The target is a DUF190 domain-containing protein from Candidatus Altarchaeales.

Target sequence: MEINSKETGTLIAFKLKKEVKSTERTRFFRKLYGCTDKSYYGKYTYKRKGILDDISHRVLIRAVIIVREEDAKELIDFLSDKAEVYVRKVILEEEDNAISEQKE

Starting binder sequence: MEEEDFVEIPMSPEEFERRLKQKGIDVKLHPVRLEDGSILYVFEIDEDDSFPLARVENEDEPRLVFPSSSKSLLELLQ

Modelled complex:
């Protein structure tokens, strides 16, 4: 285990399985990233939180996300239902400072 | 069988990027340092749902190690 000069996180990459249909794919990403609903009985707009809205994270690309090690299990469990998941422990960089500093 | 979940090729990330671009595939590389000091390249591809991860094994003789789910991307290179 290294000392305090570097901090680690978890990189999680995923790919939806071929069997996942487009409607399930849309629902999956809405649950992951959240969405904005509208056309709700008139003029109301509703924001729905995704799993990532409650987790400190950084998105590298749409299917590759870096989180704190303590949050990784929850995210992996969600992803594994519909996706193949690749997990690696990474060294956090300056772009990841928000992840490490929000540990409160 | 399930004995391997990875595909390896003896190729540098730069050569892989060059070959994809020759096929008309626009790609960007995002390097990430693993805790063991090695570099994982995340390939951002302008196709839907790319899952282009490649770990570089041994920087002196680079081999790209992909999850098996990325195997179809490798087929674009022949």
């Amino acid at each position: 285990m290294e000392i305090n000069s570097k901090e680690t996180g978890t990189l999680i990459a995923f790919k939806l399985k071929k069997e996942v249909k487009s409607t399930e794919r849309t629902r999956f990403f809405r649950k992951l990233y959240g969405c904005t609903d509208k056309s709700y009985y008139g003029k109301y707009t509703y924001k729905r939180k995704g799993i990532l809205d409650d987790i400190s994270h950084r998105v590298l690309i749409r299917a590759v996300i870096i989180v704190r090690e303590e949050d990784a299990k929850e995210l992996i469990d969600f992803l594994s239902d519909k996706a193949e998941v690749y997990v690696r422990k990474v060294i956090l960089e300056e772009e990841d400072n928000a992840i490490s500093e929000q540990k409160e | 069988m399930e004995e391997e979940d990875f595909v390896e090729i003896p190729m540098s990330p730069e050569e892989f990027e060059r070959r994809l671009k020759q096929k008309g595939i626009d790609v960007k590389l995002h390097p990430v340092r693993l805790e063991d000091g090695s570099i994982l390249y995340v390939f951002e591809i302008d196709e839907d749902d790319s899952f282009p991860l490649a770990r570089v094994e041994n920087e002196d003789e680079p081999r790209l190690v992909f999850p098996s789910s990325s195997k179809s991307l490798l087929e674009l290179l022949q």

All structures here are predicted, and each binding outcome is computed from them rather than measured.

## Mutant 1: V32A and F43Y

In the starting binder, the first parent, V32 on strand 2 rests against target L11 and V90, while F43 on strand 3 grazes target I61. Following V32A and F43Y, predicted binding is essentially unaltered, and the parent stays. The pose shifts: A32 only brushes target L11, L60 and V90, and Y43 still grazes I61. Binder H30 gains target I61 as binder L53 loses target Y86, so the changes may offset each other.

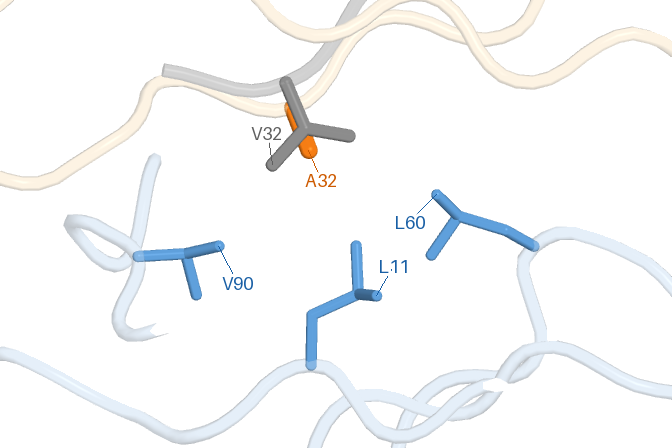
V32A beside target L11, L60 and V90, with the old side chain gray, the new one orange and target residues blue. Throughout, dashed lines are the polar contacts of just the one model drawn; the description keeps to bonds found in a majority of the models.

## Mutant 2: F6Y and L34Q

Binder F6, on strand 1, lies against target Y86, and L34, on strand 2, against target R88. The computed verdict on F6Y with L34Q is neutral for binding, so neither is kept. Y6 hydrogen-bonds to target R88, and Q34 skims target R88 through I91. Binder L40 now meets R88, perhaps replacing the lost leucine contact.

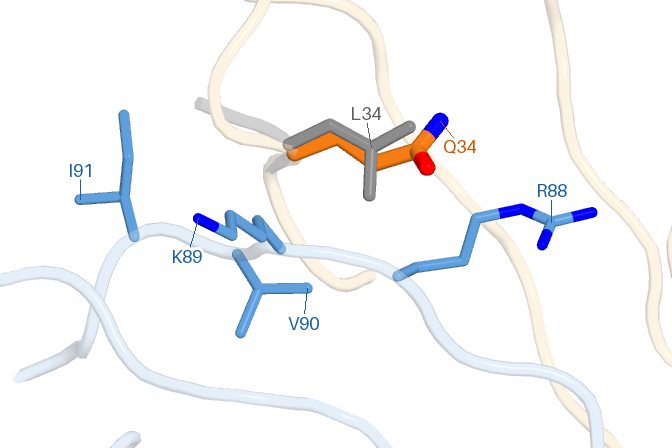
L34Q with target R88, K89, V90 and I91.

## Mutant 3: F6E

F6E puts an acid in place of the ring that touches target Y86. The predicted interaction with the target benefits, and this mutant becomes the parent. E6 has no lasting target contact, though binder F51 gains one with target E84. The ring is evidently dispensable, but the contacts do not clearly explain the gain.

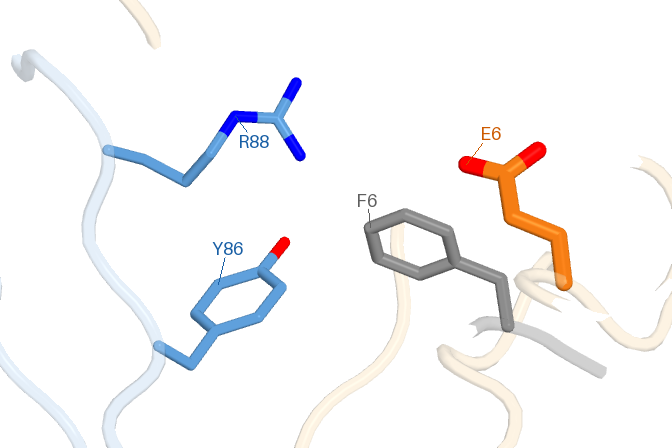
F6E with target Y86 and R88.

## Mutant 4: F43E

Binder F43 has only a glancing contact with target I61. Applied to the parent, F43E strongly disfavors predicted binding and is dropped. E43 still grazes I61, but the pose moves. Binder H30 gains I61, while binder L40 loses target L11 and binder L53 and P67 lose target Y86. Since tyrosine was tolerated here, an aromatic ring may support the binder's own fold in a way a charge cannot.

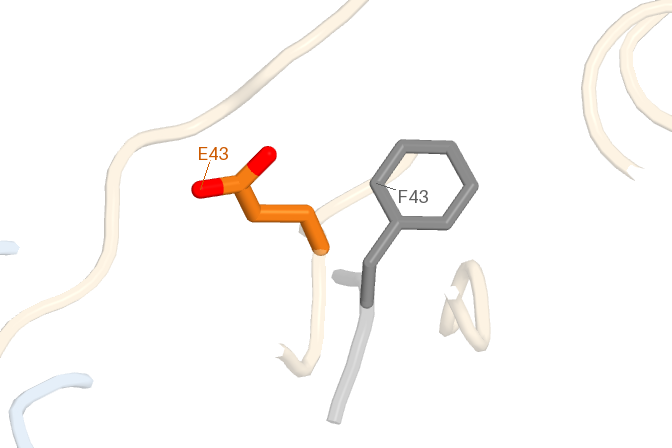
F43E, with no target residue near enough to draw.

## Mutant 5: D36E and S68F

Neither binder D36, in a loop, nor S68, on helix 2, holds a steady target contact. Next to the parent, the D36E/S68F mutant is predicted to bind about equally well, and it is not kept. E36 stays free, while F68 covers target A13 to K15 and E84 to Y86. Binder F51 loses target A13, K15 and E84, suggesting that the two rings compete for one patch.

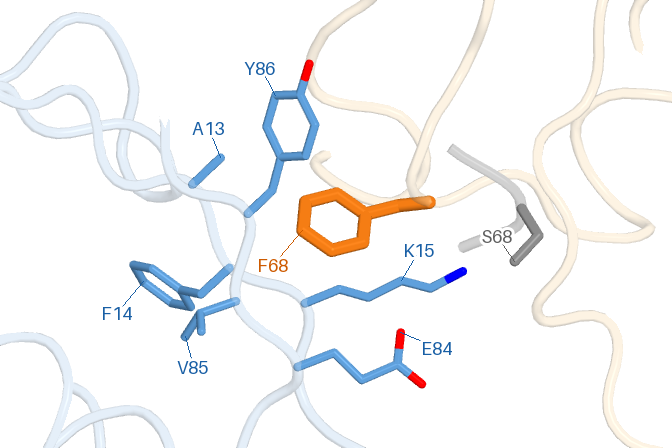
S68F with target A13, F14, K15, E84, V85 and Y86, the old binder laid onto the new pose.

## Mutant 6: D48G and P67R

Binder loop residue D48 forms a salt bridge with target R62, and P67, on strand 5, sits against target Y86. Following D48G and P67R, predicted binding is reduced, and the parent stands. R67 still touches Y86, but G48 has no steady partner. Binder H30 gains target L60 and I61, while binder F51 loses target E84. The missing salt bridge is a plausible cause, though replacing proline could also matter.

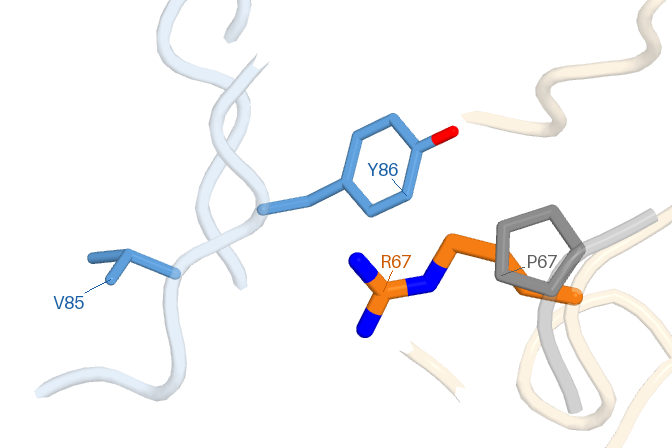
P67R with target V85 and Y86.

## Mutant 7: E35K and P52L

Binder loop residue E35 lies against target K89 and shares a backbone hydrogen bond with it. P52, on strand 4, touches target I61. The computed verdict on E35K with P52L is stabilizing for binding, and both pass into the new parent.

K35 keeps the K89 contacts and also reaches target T8. L52 has no steady contact, but neighboring F51 gains target I61 and A63 while losing E84. Binder H30 also gains I61, as binder V42 loses it and binder L40 loses target L11. Lysine's reach or a strand freed of proline could be responsible, and this pair cannot separate them.

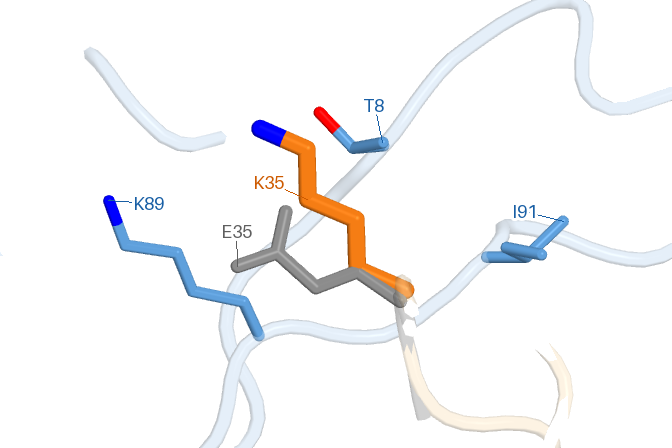
E35K with target T8, K89 and I91.

## Mutant 8: H30Q and L53F

Binder H30, on strand 2, leans on target I61, and L53, on strand 4, on target Y86. With H30Q and L53F, the predicted interaction suffers badly, so both are discarded. Q30 merely brushes target L60, F53 lies on target L11 and A13 instead of Y86, and binder V42 loses target V64. Losing the histidine contact or crowding the sheet with a larger ring could each be costly.

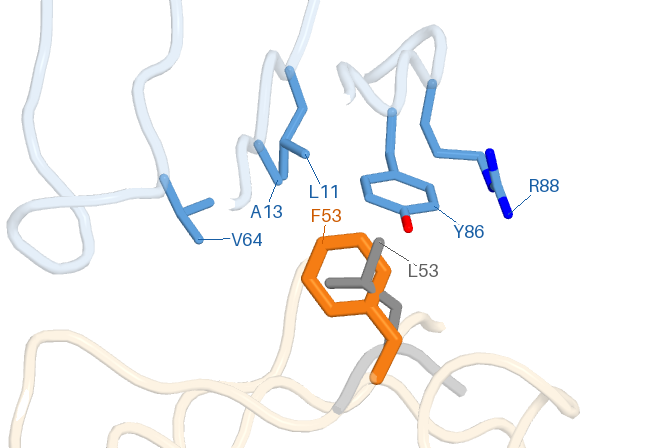
L53F with target L11, A13, V64, Y86 and R88.

## Mutant 9: F51W

Binder F51, on strand 4, spans target A13, F14, K15, I61, A63, V64 and Y86. Applied to the parent, F51W is predicted to be binding-neutral and is not adopted. W51 keeps most of this patch and hydrogen-bonds to the backbone of target F14. Binder L40 gains target R88, but binder L53 loses target Y86. The site seems to accept a larger aromatic without rewarding it.

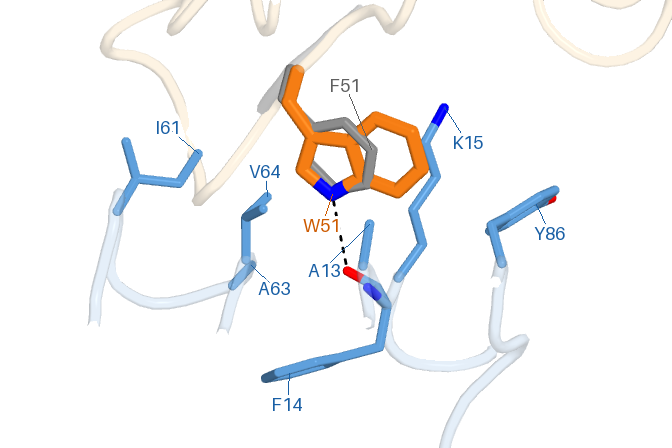
F51W with target A13, F14, K15, I61, A63, V64 and Y86.

## Mutant 10: K35E and F51E

Binder K35 touches target T8 and K89, and F51 covers the broad patch around target A13 and V64. Next to the parent, the K35E/F51E mutant is predicted to bind far worse and is dropped. E35 keeps K89 but loses T8, and E51 retains only target A63, although binder E6 gains a salt bridge with target R88. A charge on this largely nonpolar patch is probably the main cost, but reverting position 35 may contribute.

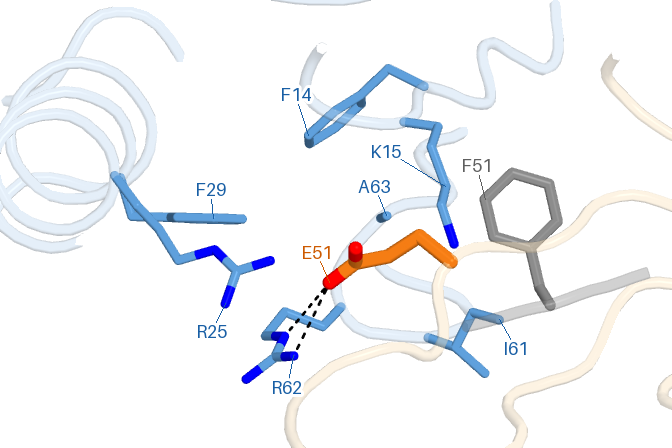
F51E with target F14, K15, R25, F29, I61, R62 and A63.

## Mutant 11: L34K and L40F

In this parent, binder L34 skims target R88 through I91, and L40, on strand 3, skims target L11 and R88. Following L34K and L40F, predicted binding is reduced, and neither is kept. F40 presses on target L11, R88 and V90, K34 remains peripheral, and binder V42 loses target V64. The ring may wedge the surfaces apart, or lysine may sit poorly near the target's positive charges.

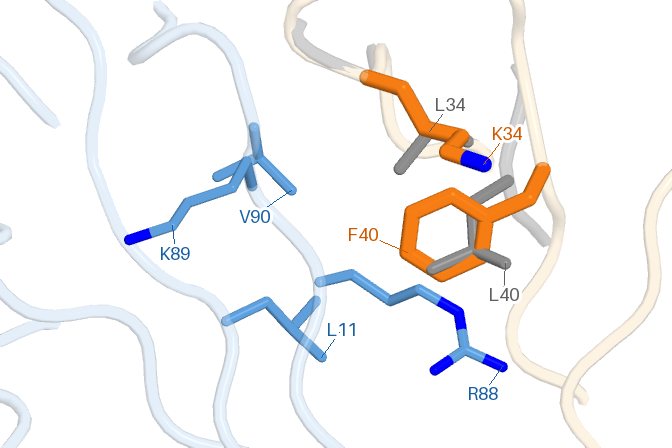
L40F and L34K with target L11, R88, K89 and V90.

## Mutant 12: K35Y and V42F

Binder K35 meets target T8 and K89, while V42, on strand 3, rests on target V64. The computed verdict on K35Y with V42F is destabilizing for binding, so the parent stays. Y35 preserves lysine's contacts, and F42 spreads over target L11, A13, I61 and V64. However, binder F51 loses target I61, and both it and L53 lose target Y86. The bulk at 42 probably displaces these neighbors.

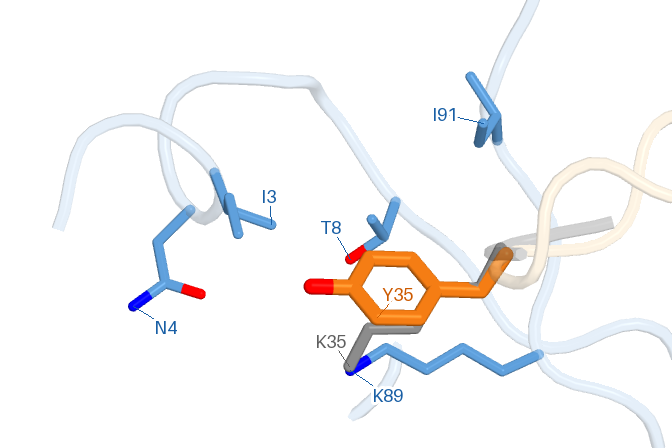
K35Y with target I3, N4, T8, K89 and I91.

## Mutant 13: S69A

Binder S69, on helix 2, lightly touches target Y86. The predicted interaction is essentially unaffected by S69A, and serine stays. A69 makes the same light contact, so the hydroxyl appears to add little in this parent.

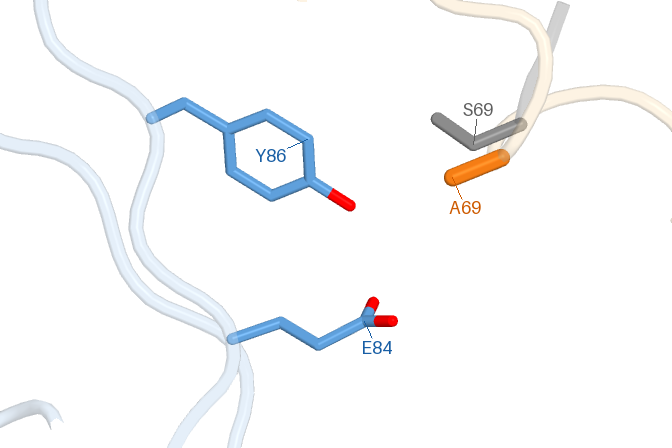
S69A with target E84 and Y86.

## Mutant 14: R33A and L34F

Binder R33, on strand 2, lies against target I91 and pairs with its backbone, while L34 skims target R88 through I91. Applied to the parent, R33A with L34F strongly disfavors predicted binding and is rejected. The mutant has no reliable modelled pose, so its contacts cannot be read. Either mutation might upset the pairing along this target strand.

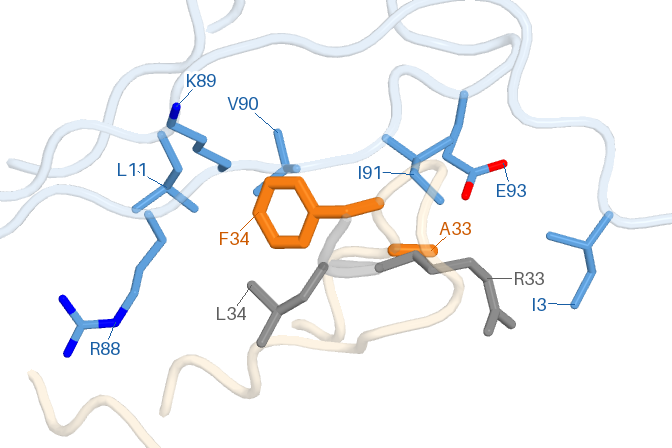
L34F and R33A, laid onto the parent's pose, with target L11, R88, K89, V90, I91 and E93.

## Mutant 15: E17A and F51T

Binder E17, on helix 1, has no steady target contact, whereas F51 spreads from target A13 across to V64 and Y86. Next to the parent, the E17A/F51T mutant is predicted to bind worse and is set aside. A17 stays free, and T51 only grazes target I61 and V64. Binder L40 and V42 regain target L11 and I61, respectively, while binder K35 comes near the like charge of target K89. Threonine is probably too small to replace the ring.

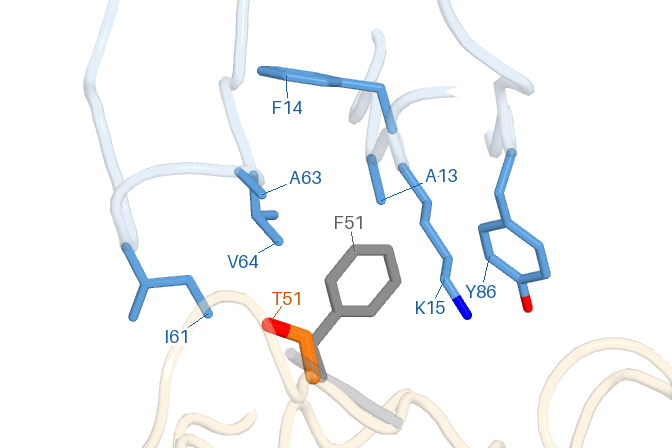
F51T with target A13, F14, K15, I61, A63, V64 and Y86.

## Mutant 16: H30E and F51T

Binder H30 and F51 both touch target I61, the latter as part of its wider patch. Following H30E and F51T, predicted binding is greatly reduced, and the parent is retained. Both new side chains make only faint contacts, though binder V32 gains target L60. The loss exceeds that of mutant 15, hinting that H30E adds a penalty by further uncovering nonpolar I61.

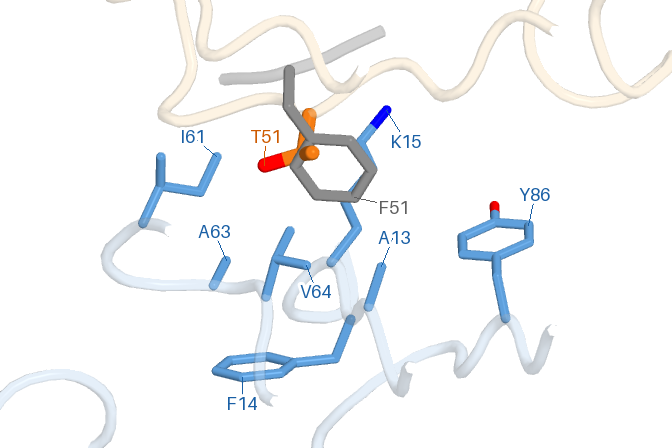
F51T, here paired with H30E, beside target A13, F14, K15, I61, A63, V64 and Y86.

## Mutant 17: R33F and L40Q

Binder R33 holds target I91 through packing and a backbone hydrogen bond, and L40 brushes target L11 and R88. The computed verdict on R33F with L40Q is destabilizing for binding, and neither is carried forward. F33 keeps the backbone bond but rests on target E93. Q40 hydrogen-bonds to target R88, and binder V42 loses target V64. The new polar bond apparently cannot repay the lost nonpolar contact.

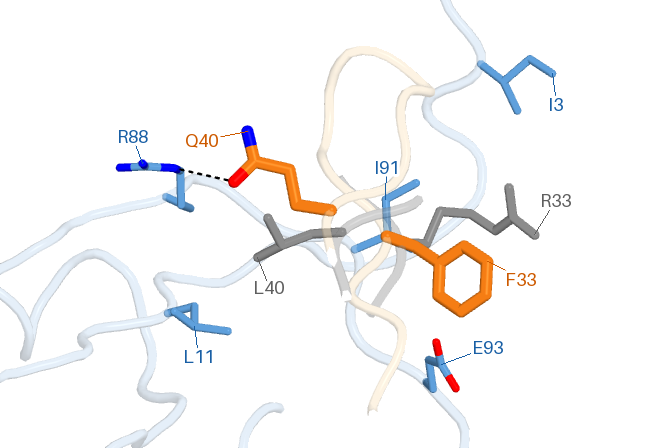
R33F and L40Q with target I3, L11, R88, I91 and E93.

## Mutant 18: D36E and S70E

Binder D36, in its loop, and S70, on helix 2, both lack steady target contacts. With D36E and S70E, the predicted interaction benefits, making this mutant the parent. E70 forms a salt bridge with target K15, while binder L40 settles on target L11 and binder P67 on target Y86. E36 again stays free, so the new charge pair is the likelier cause, although S70E is not tested alone.

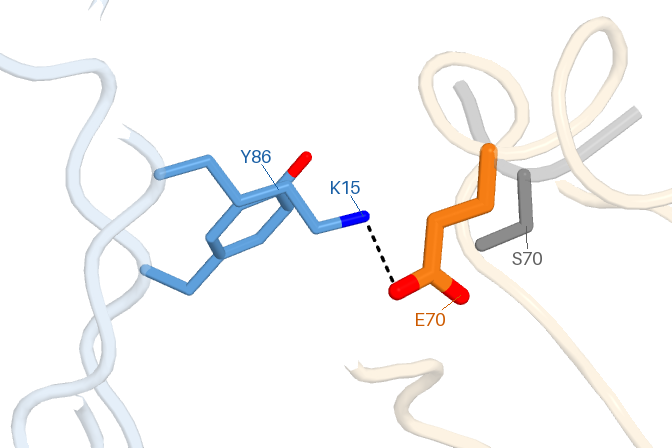
S70E with target K15 and Y86.

## Mutant 19: K35G and L40H

Binder K35 contacts target T8 and K89, and L40 now rests on target L11. Applied to the parent, K35G with L40H strongly disfavors predicted binding and is dropped. G35 keeps only the backbone bond to K89, H40 has no steady contact, and binder L53 and P67 lose target Y86. Removing two packing side chains probably loosens the wider interface.

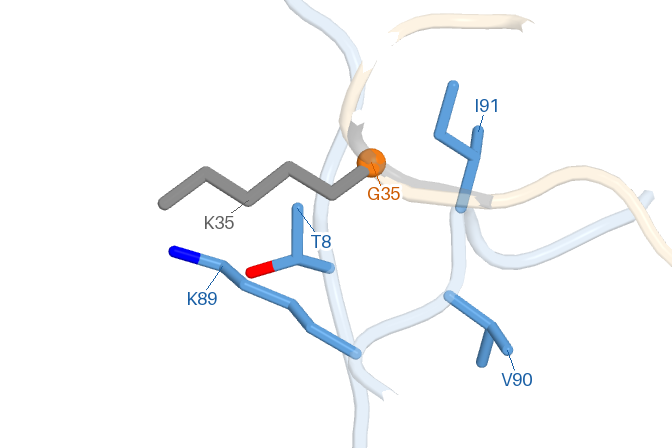
K35G with target T8, K89, V90 and I91.

## The final design

The best design is mutant 18, carrying F6E, E35K, D36E, P52L and S70E. It has a confident modelled interface and is predicted to bind far better than the starting binder.

Final binder sequence: MEEEDEVEIPMSPEEFERRLKQKGIDVKLHPVRLKEGSILYVFEIDEDDSFLLARVENEDEPRLVFPSSEKSLLELLQ

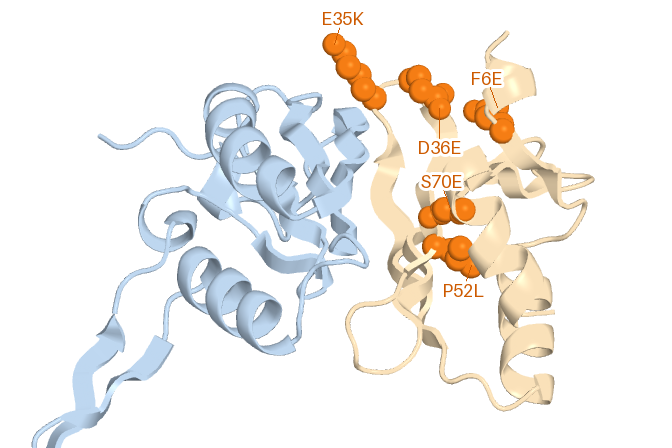
The final complex, with the target pale blue, the binder pale orange and side chains that differ from the start as orange spheres.

## What this target wants

The predictions favor an aromatic at binder position 51, phenylalanine or tryptophan, covering the patch around target A13, F14, I61, V64 and Y86. Around it, they favor moderate aliphatic side chains: binder V32 and L40 on target L11, V42 on target V64, and L53 on target A13 and Y86. Binder H30 covers target I61, and binder P67 adds to the packing on target Y86.

Along one edge, binder R33 and K35 pair with the backbone of target I91 and K89, and their long side chains add packing. At the rim, the predictions favor acids facing target bases: binder D49 by target R25 and R62, and binder E70 by target K15. Binder position 6 does better with glutamate than phenylalanine, without a steady contact.

The predictions argue against small or charged residues at binder 51 and against an acid at 43. Mutants with new rings at 40, 42 or 53, polar residues at 40, or replacements for H30, R33 or D48 also fare worse, though each carries a second mutation that may share the blame. Extra contacts bring no predicted gain when they displace those already in place.